This site on a bacterial HIT domain-containing protein asks a binder to handle two kinds of chemistry at once. A short helix and a glycine-rich turn offer small or nonpolar side chains and backbone groups, while the neighbouring strand and loop carry an arginine among glutamates. Nonpolar surface is favourable to bury, but charged groups need new partners when they lose their water.

Target sequence: MESCTFCSIIAGGEPVTWVEREEHAVAFAPLPASALAPGHTLVVPVAHTADLLSADPTSLAACTALARRVGLALRGALGATGTVLLQASGTDAGQSVPHLHFHVVPCWPDDGTTHWPEPPSAHVHDGDPYADLRAMFD

Starting nanobody (VHH): QVQLQESGGGLVQAGGSLRLSCAASGNTSGIGNMGWYRQAPGKEREFVAGIYGGVTAYADSVKGRFTISRDNAKNTVYLQMNSLKPEDTAVYYCAAQKYGPGPQYWGQGTQVTVSS

None of these nanobodies was made or assayed, and all structures and binding effects are computed. Residues are numbered sequentially along each chain, without an antibody scheme, and every mutation is in the binder.

## Candidate 1: A57Y

In the starting design, A57 of CDR2 rested against S8 of the target helix. With tyrosine there, predicted binding was much weaker, and the binder could not be placed reliably. The ring probably needed more room than the helix allowed, and the mutation was dropped.

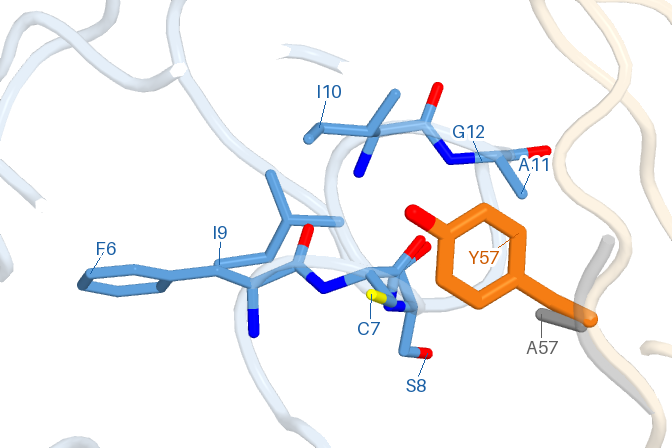
A57Y is overlaid on the earlier pose beside target residues F6 to G12, with the old side chain gray, the new one orange and the target blue. Throughout, dashed lines are the polar contacts of just the one model drawn; the description keeps to bonds found in a majority of the models.

## Candidate 2: Y52E

Y52 of CDR2 lay against target I10, R21, V26 and V46 and hydrogen-bonded to the backbone of target E22. Glutamate was predicted to impair binding severely, leaving no dependable model of the complex. Although it might pair with the arginine, it would probably bury a charge among nonpolar side chains while giving up the ring's packing.

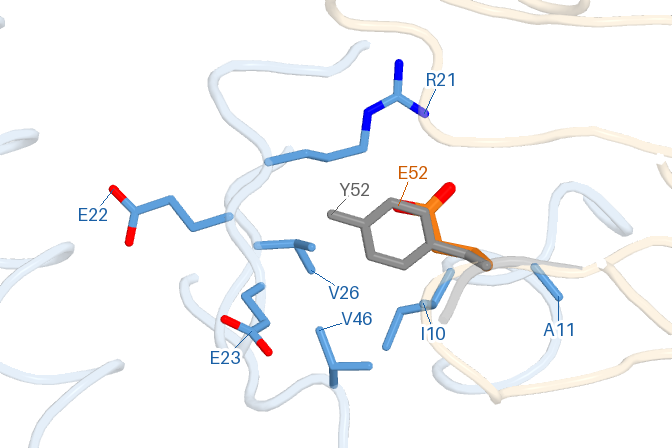
Y52E is overlaid on the earlier pose, with target I10, R21, E22, V26 and V46.

## Candidate 3: G32Y and Y52A

G32 of CDR1 only grazed target R21, whereas binder Y52 covered the nonpolar patch of target I10, V26 and V46. The pair gave a large predicted loss and an uncertain binding geometry. Alanine likely left that patch uncovered, though the added bulk at position 32 may also have contributed.

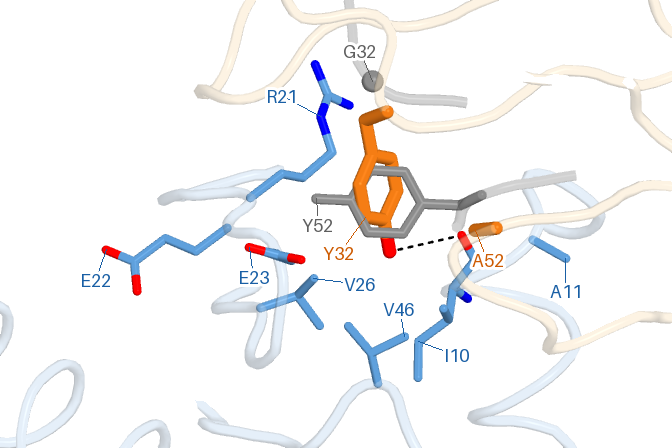
Y52A and G32Y are shown with target I10, R21, E22, V26 and V46.

## Candidate 4: Y52V and Y99F

Binder Y52 reached across the nonpolar patch to target E22, and Y99 of CDR3 shared a main-chain hydrogen bond with target W18. This candidate was predicted to bind far worse, and its contacts could not be assigned. Valine is nonpolar but probably too short to replace the ring, and it has no hydroxyl. Neither mutation was tried alone.

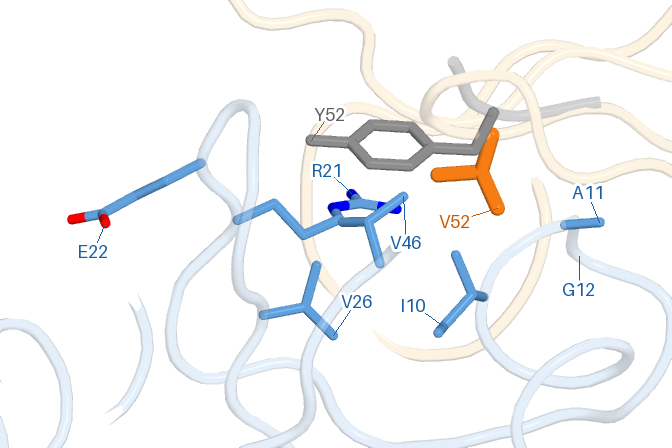
Y52V is overlaid on the earlier pose near target I10, R21, V26 and V46.

## Candidate 5: G50D

G50 of CDR2 made only light contact with target A11. Predicted affinity was much lower with aspartate, and no credible arrangement emerged. A glycine with little contact can still matter, and this one may leave the clearance that the end of the helix needs.

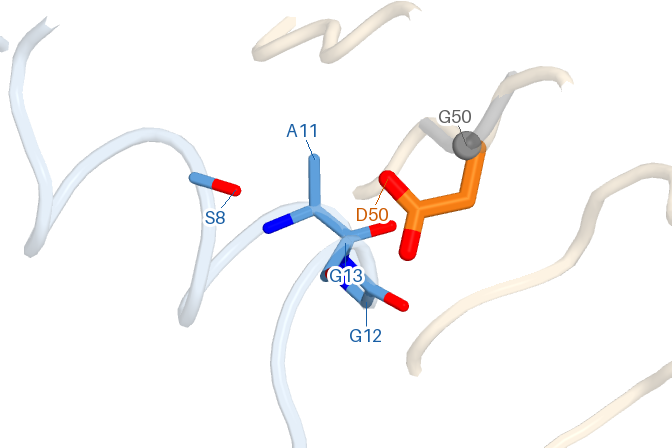
G50D is overlaid on the earlier pose beside target S8, A11, G12 and G13.

## Candidate 6: G50S and Y99G

Binder G50 sat just within reach of target A11, while the backbone of binder Y99 bonded to that of target W18. Predicted binding was far weaker, with no trustworthy placement. Even serine may crowd position 50, or glycine may have made CDR3 too flexible; the two effects could not be separated.

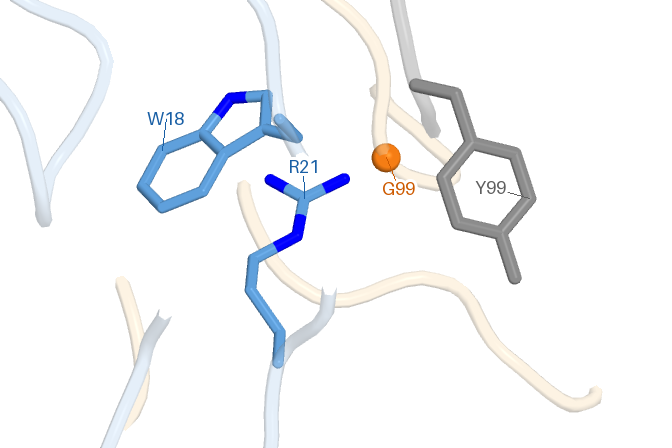
Y99G is overlaid on the earlier pose with target W18 and R21.

## Candidate 7: G32E

Binder G32 brushed target R21, a possible partner for an acidic side chain. Glutamate was predicted to impair binding, and the starting design remained the best design so far. The model was too uncertain to show a salt bridge. Repulsion from the target's nearby glutamates and loss of glycine's backbone freedom are both possible causes.

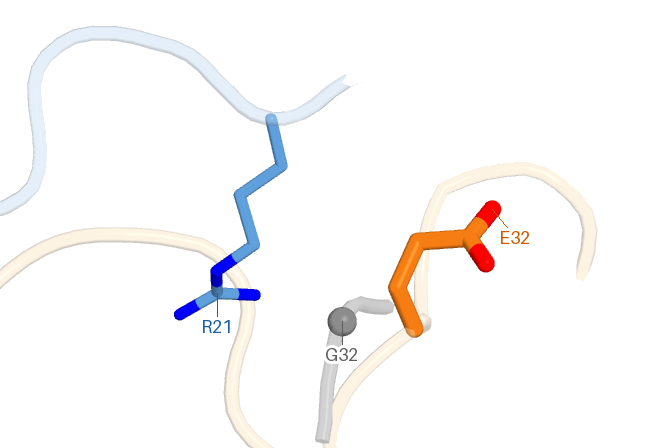
G32E is shown beside target R21.

## Candidate 8: Y99F and P101H

In CDR3, Y99 and P101 made main-chain hydrogen bonds with target W18 and V16, respectively, and the proline also leaned on target P15. The two mutations produced a large predicted gain, and this became the best design so far.

The binder shifted on the target. Its F99 now lay along target R21, E22 and E23, and its H101 hydrogen-bonded to target E20 through both backbone and side chain. Target R21 gained packing from binder Q97 and hydrogen bonds from the backbone of binder G100. In exchange, binder N33 lost its bond to that arginine and its close contact with target A11 and G12. The gain probably came from CDR3 engaging the charged segment more fully, but neither mutation could be credited alone.

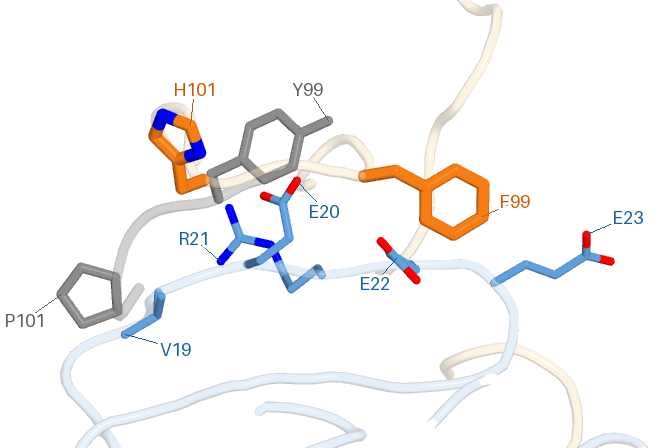
Y99F and P101H are shown with target V19 to E23, with the old binder overlaid on the new pose.

## Candidate 9: Y52V and F99H

In the new pose, binder Y52 still touched target I10, V26 and V46 and bonded to the E22 backbone, while binder F99 covered target R21 to E23. Predicted affinity fell far below that of candidate 8, and the interface was unresolved. Valine again probably underfilled the patch, and the smaller, more polar histidine may have packed less well than phenylalanine.

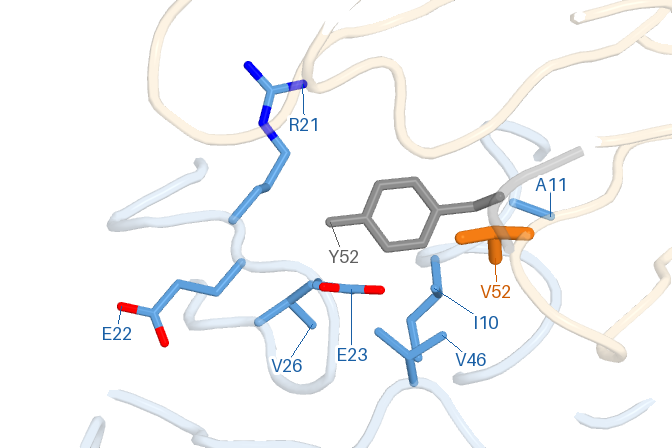
Y52V is shown among target I10, R21, E22, V26 and V46.

## Candidate 10: G100L

G100 of CDR3 held target R21 through backbone hydrogen bonds. The leucine variant was predicted to bind much worse and had no well-defined position on the target. Leucine retains the same backbone groups, so its side chain probably clashed or disfavoured the loop shape that aligned them.

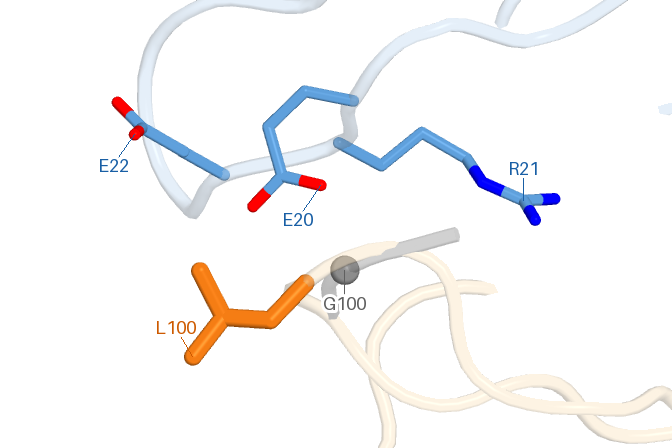
G100L is shown with target E20, R21 and E22.

## Candidate 11: Y52G and T56A

Binder Y52 linked the nonpolar patch to the backbone of target E22, and nearby T56 of CDR2 lightly touched target M1 and A11. The result was a large predicted loss, without interpretable contacts. Removal of the ring was the likelier cause, since every replacement of Y52 had fared poorly, although T56A was not isolated.

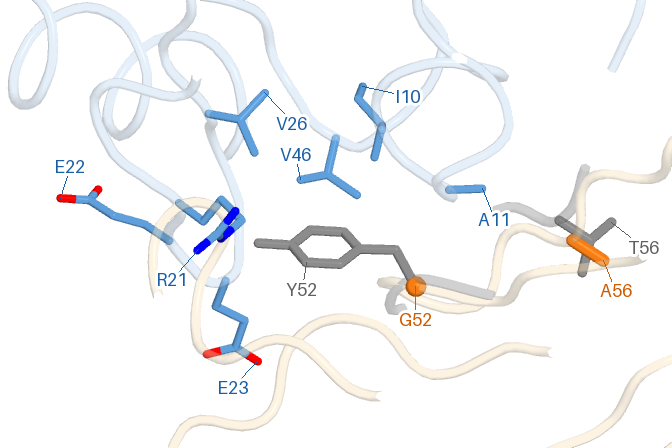
Y52G and T56A are overlaid on the earlier pose with target I10, A11, E22, V26 and V46.

## Candidate 12: N33W

Since the shift in pose, N33 of CDR1 had only skimmed target I10, A11 and G12. Tryptophan was predicted to improve binding and was carried forward alongside Y99F and P101H.

Binder W33 pressed against target A11 and hydrogen-bonded to its backbone. Binder A57 also came to rest on that alanine, while binder G102 lost a backbone hydrogen bond to target R21. The indole probably spanned a gap that asparagine could not, offering both a nonpolar face and an NH donor to the end of the helix.

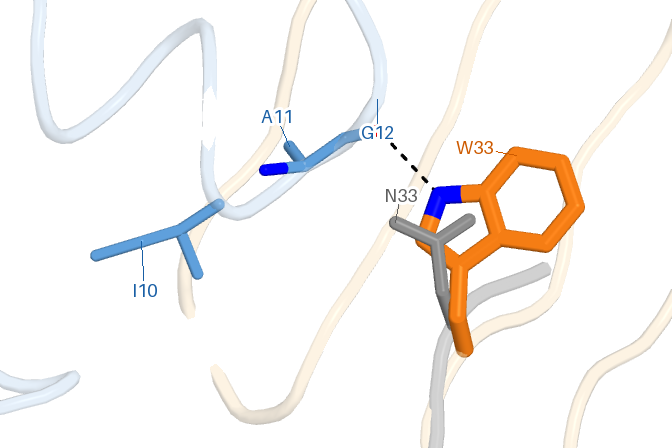
N33W is shown beside target I10, A11 and G12.

## Candidate 13: T28I

T28 of CDR1 had no persistent contact with the target. Predicted binding was essentially unchanged with isoleucine, so candidate 12 remained the best design so far. The new side chain found no lasting partner either, consistent with a position outside the interface.

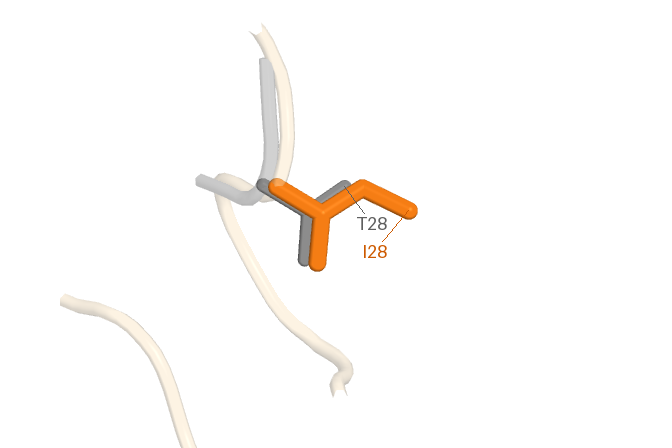
T28I is shown, with no target residue near enough to draw.

## Candidate 14: G54D and K98Y

Neither G54 of CDR2 nor K98 of CDR3 touched the target consistently in the best design so far. Predicted affinity was higher with the pair, and both mutations were kept.

Binder D54 still had no regular partner, binder Y98 just reached target R21, and binder G102 recovered its backbone hydrogen bond to that arginine. The new side chains' contacts explained little. Tyrosine may have steadied CDR3, or removing lysine may have eased repulsion from the arginine, but a contribution from G54D could not be excluded.

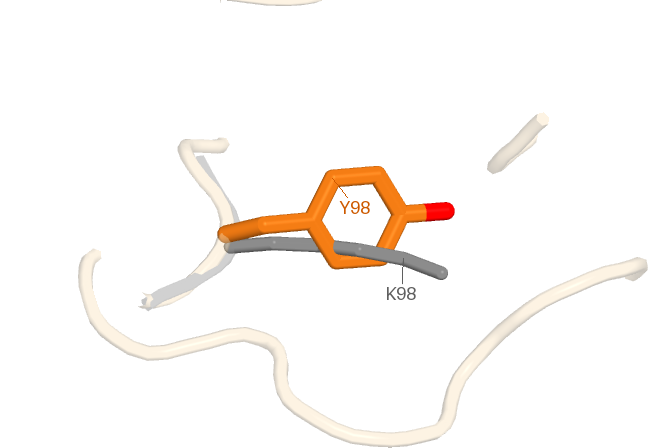
K98Y is shown, with no target residue close enough to appear.

## Candidate 15: G50Y and T56I

G50 and T56 of CDR2 both made glancing contact with target A11. This candidate was predicted to bind far worse than candidate 14, and no reliable complex was obtained. As with aspartate and serine, a side chain at position 50 probably obstructed the helix, though isoleucine may have added to the crowding.

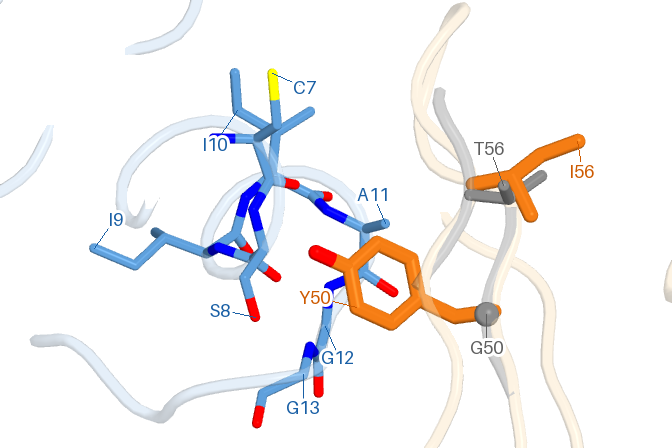
G50Y and T56I are overlaid on the earlier pose beside target C7 to G13.

## The final design

Candidate 14 was the best overall, carrying N33W, G54D, K98Y, Y99F and P101H. Its interface was modelled with confidence, and its predicted binding was much stronger than that of the starting design.

Final sequence: QVQLQESGGGLVQAGGSLRLSCAASGNTSGIGWMGWYRQAPGKEREFVAGIYGDVTAYADSVKGRFTISRDNAKNTVYLQMNSLKPEDTAVYYCAAQYFGHGPQYWGQGTQVTVSS

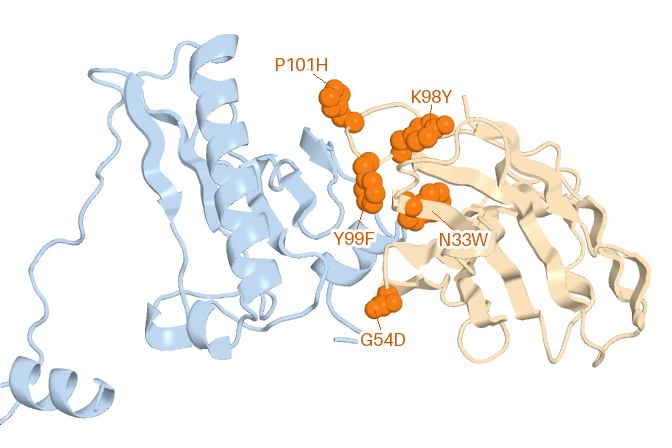
The final complex is shown with the target pale blue, the binder pale orange and the side chains that differ from the start as orange spheres.

## What this target wants

On the nonpolar side, the predictions favour tyrosine at binder position 52, covering target I10, V26 and V46 while touching R21 and bonding to the E22 backbone. They also favour tryptophan at 33, which gives target A11 both packing and a hydrogen bond. Binder F47 against target G12 and G13, and binder V55 against target C7 and V46, complete this face, though neither was varied.

On the charged side, the models favour phenylalanine at binder position 99 together with histidine at 101, one lying along target R21 to E23 and the other bonding to E20. Binder Q97 and the backbones of G100 and G102 supply hydrogen bonds to target R21. Aspartate at 54 and tyrosine at 98 are favoured as a pair, probably for indirect reasons.

The predictions argue against shortening or charging binder Y52, putting a large ring in place of A57, or adding side chains at G32, G50 and G100. These small binder residues appear to provide the clearance and backbone shapes that let their larger neighbours reach the target.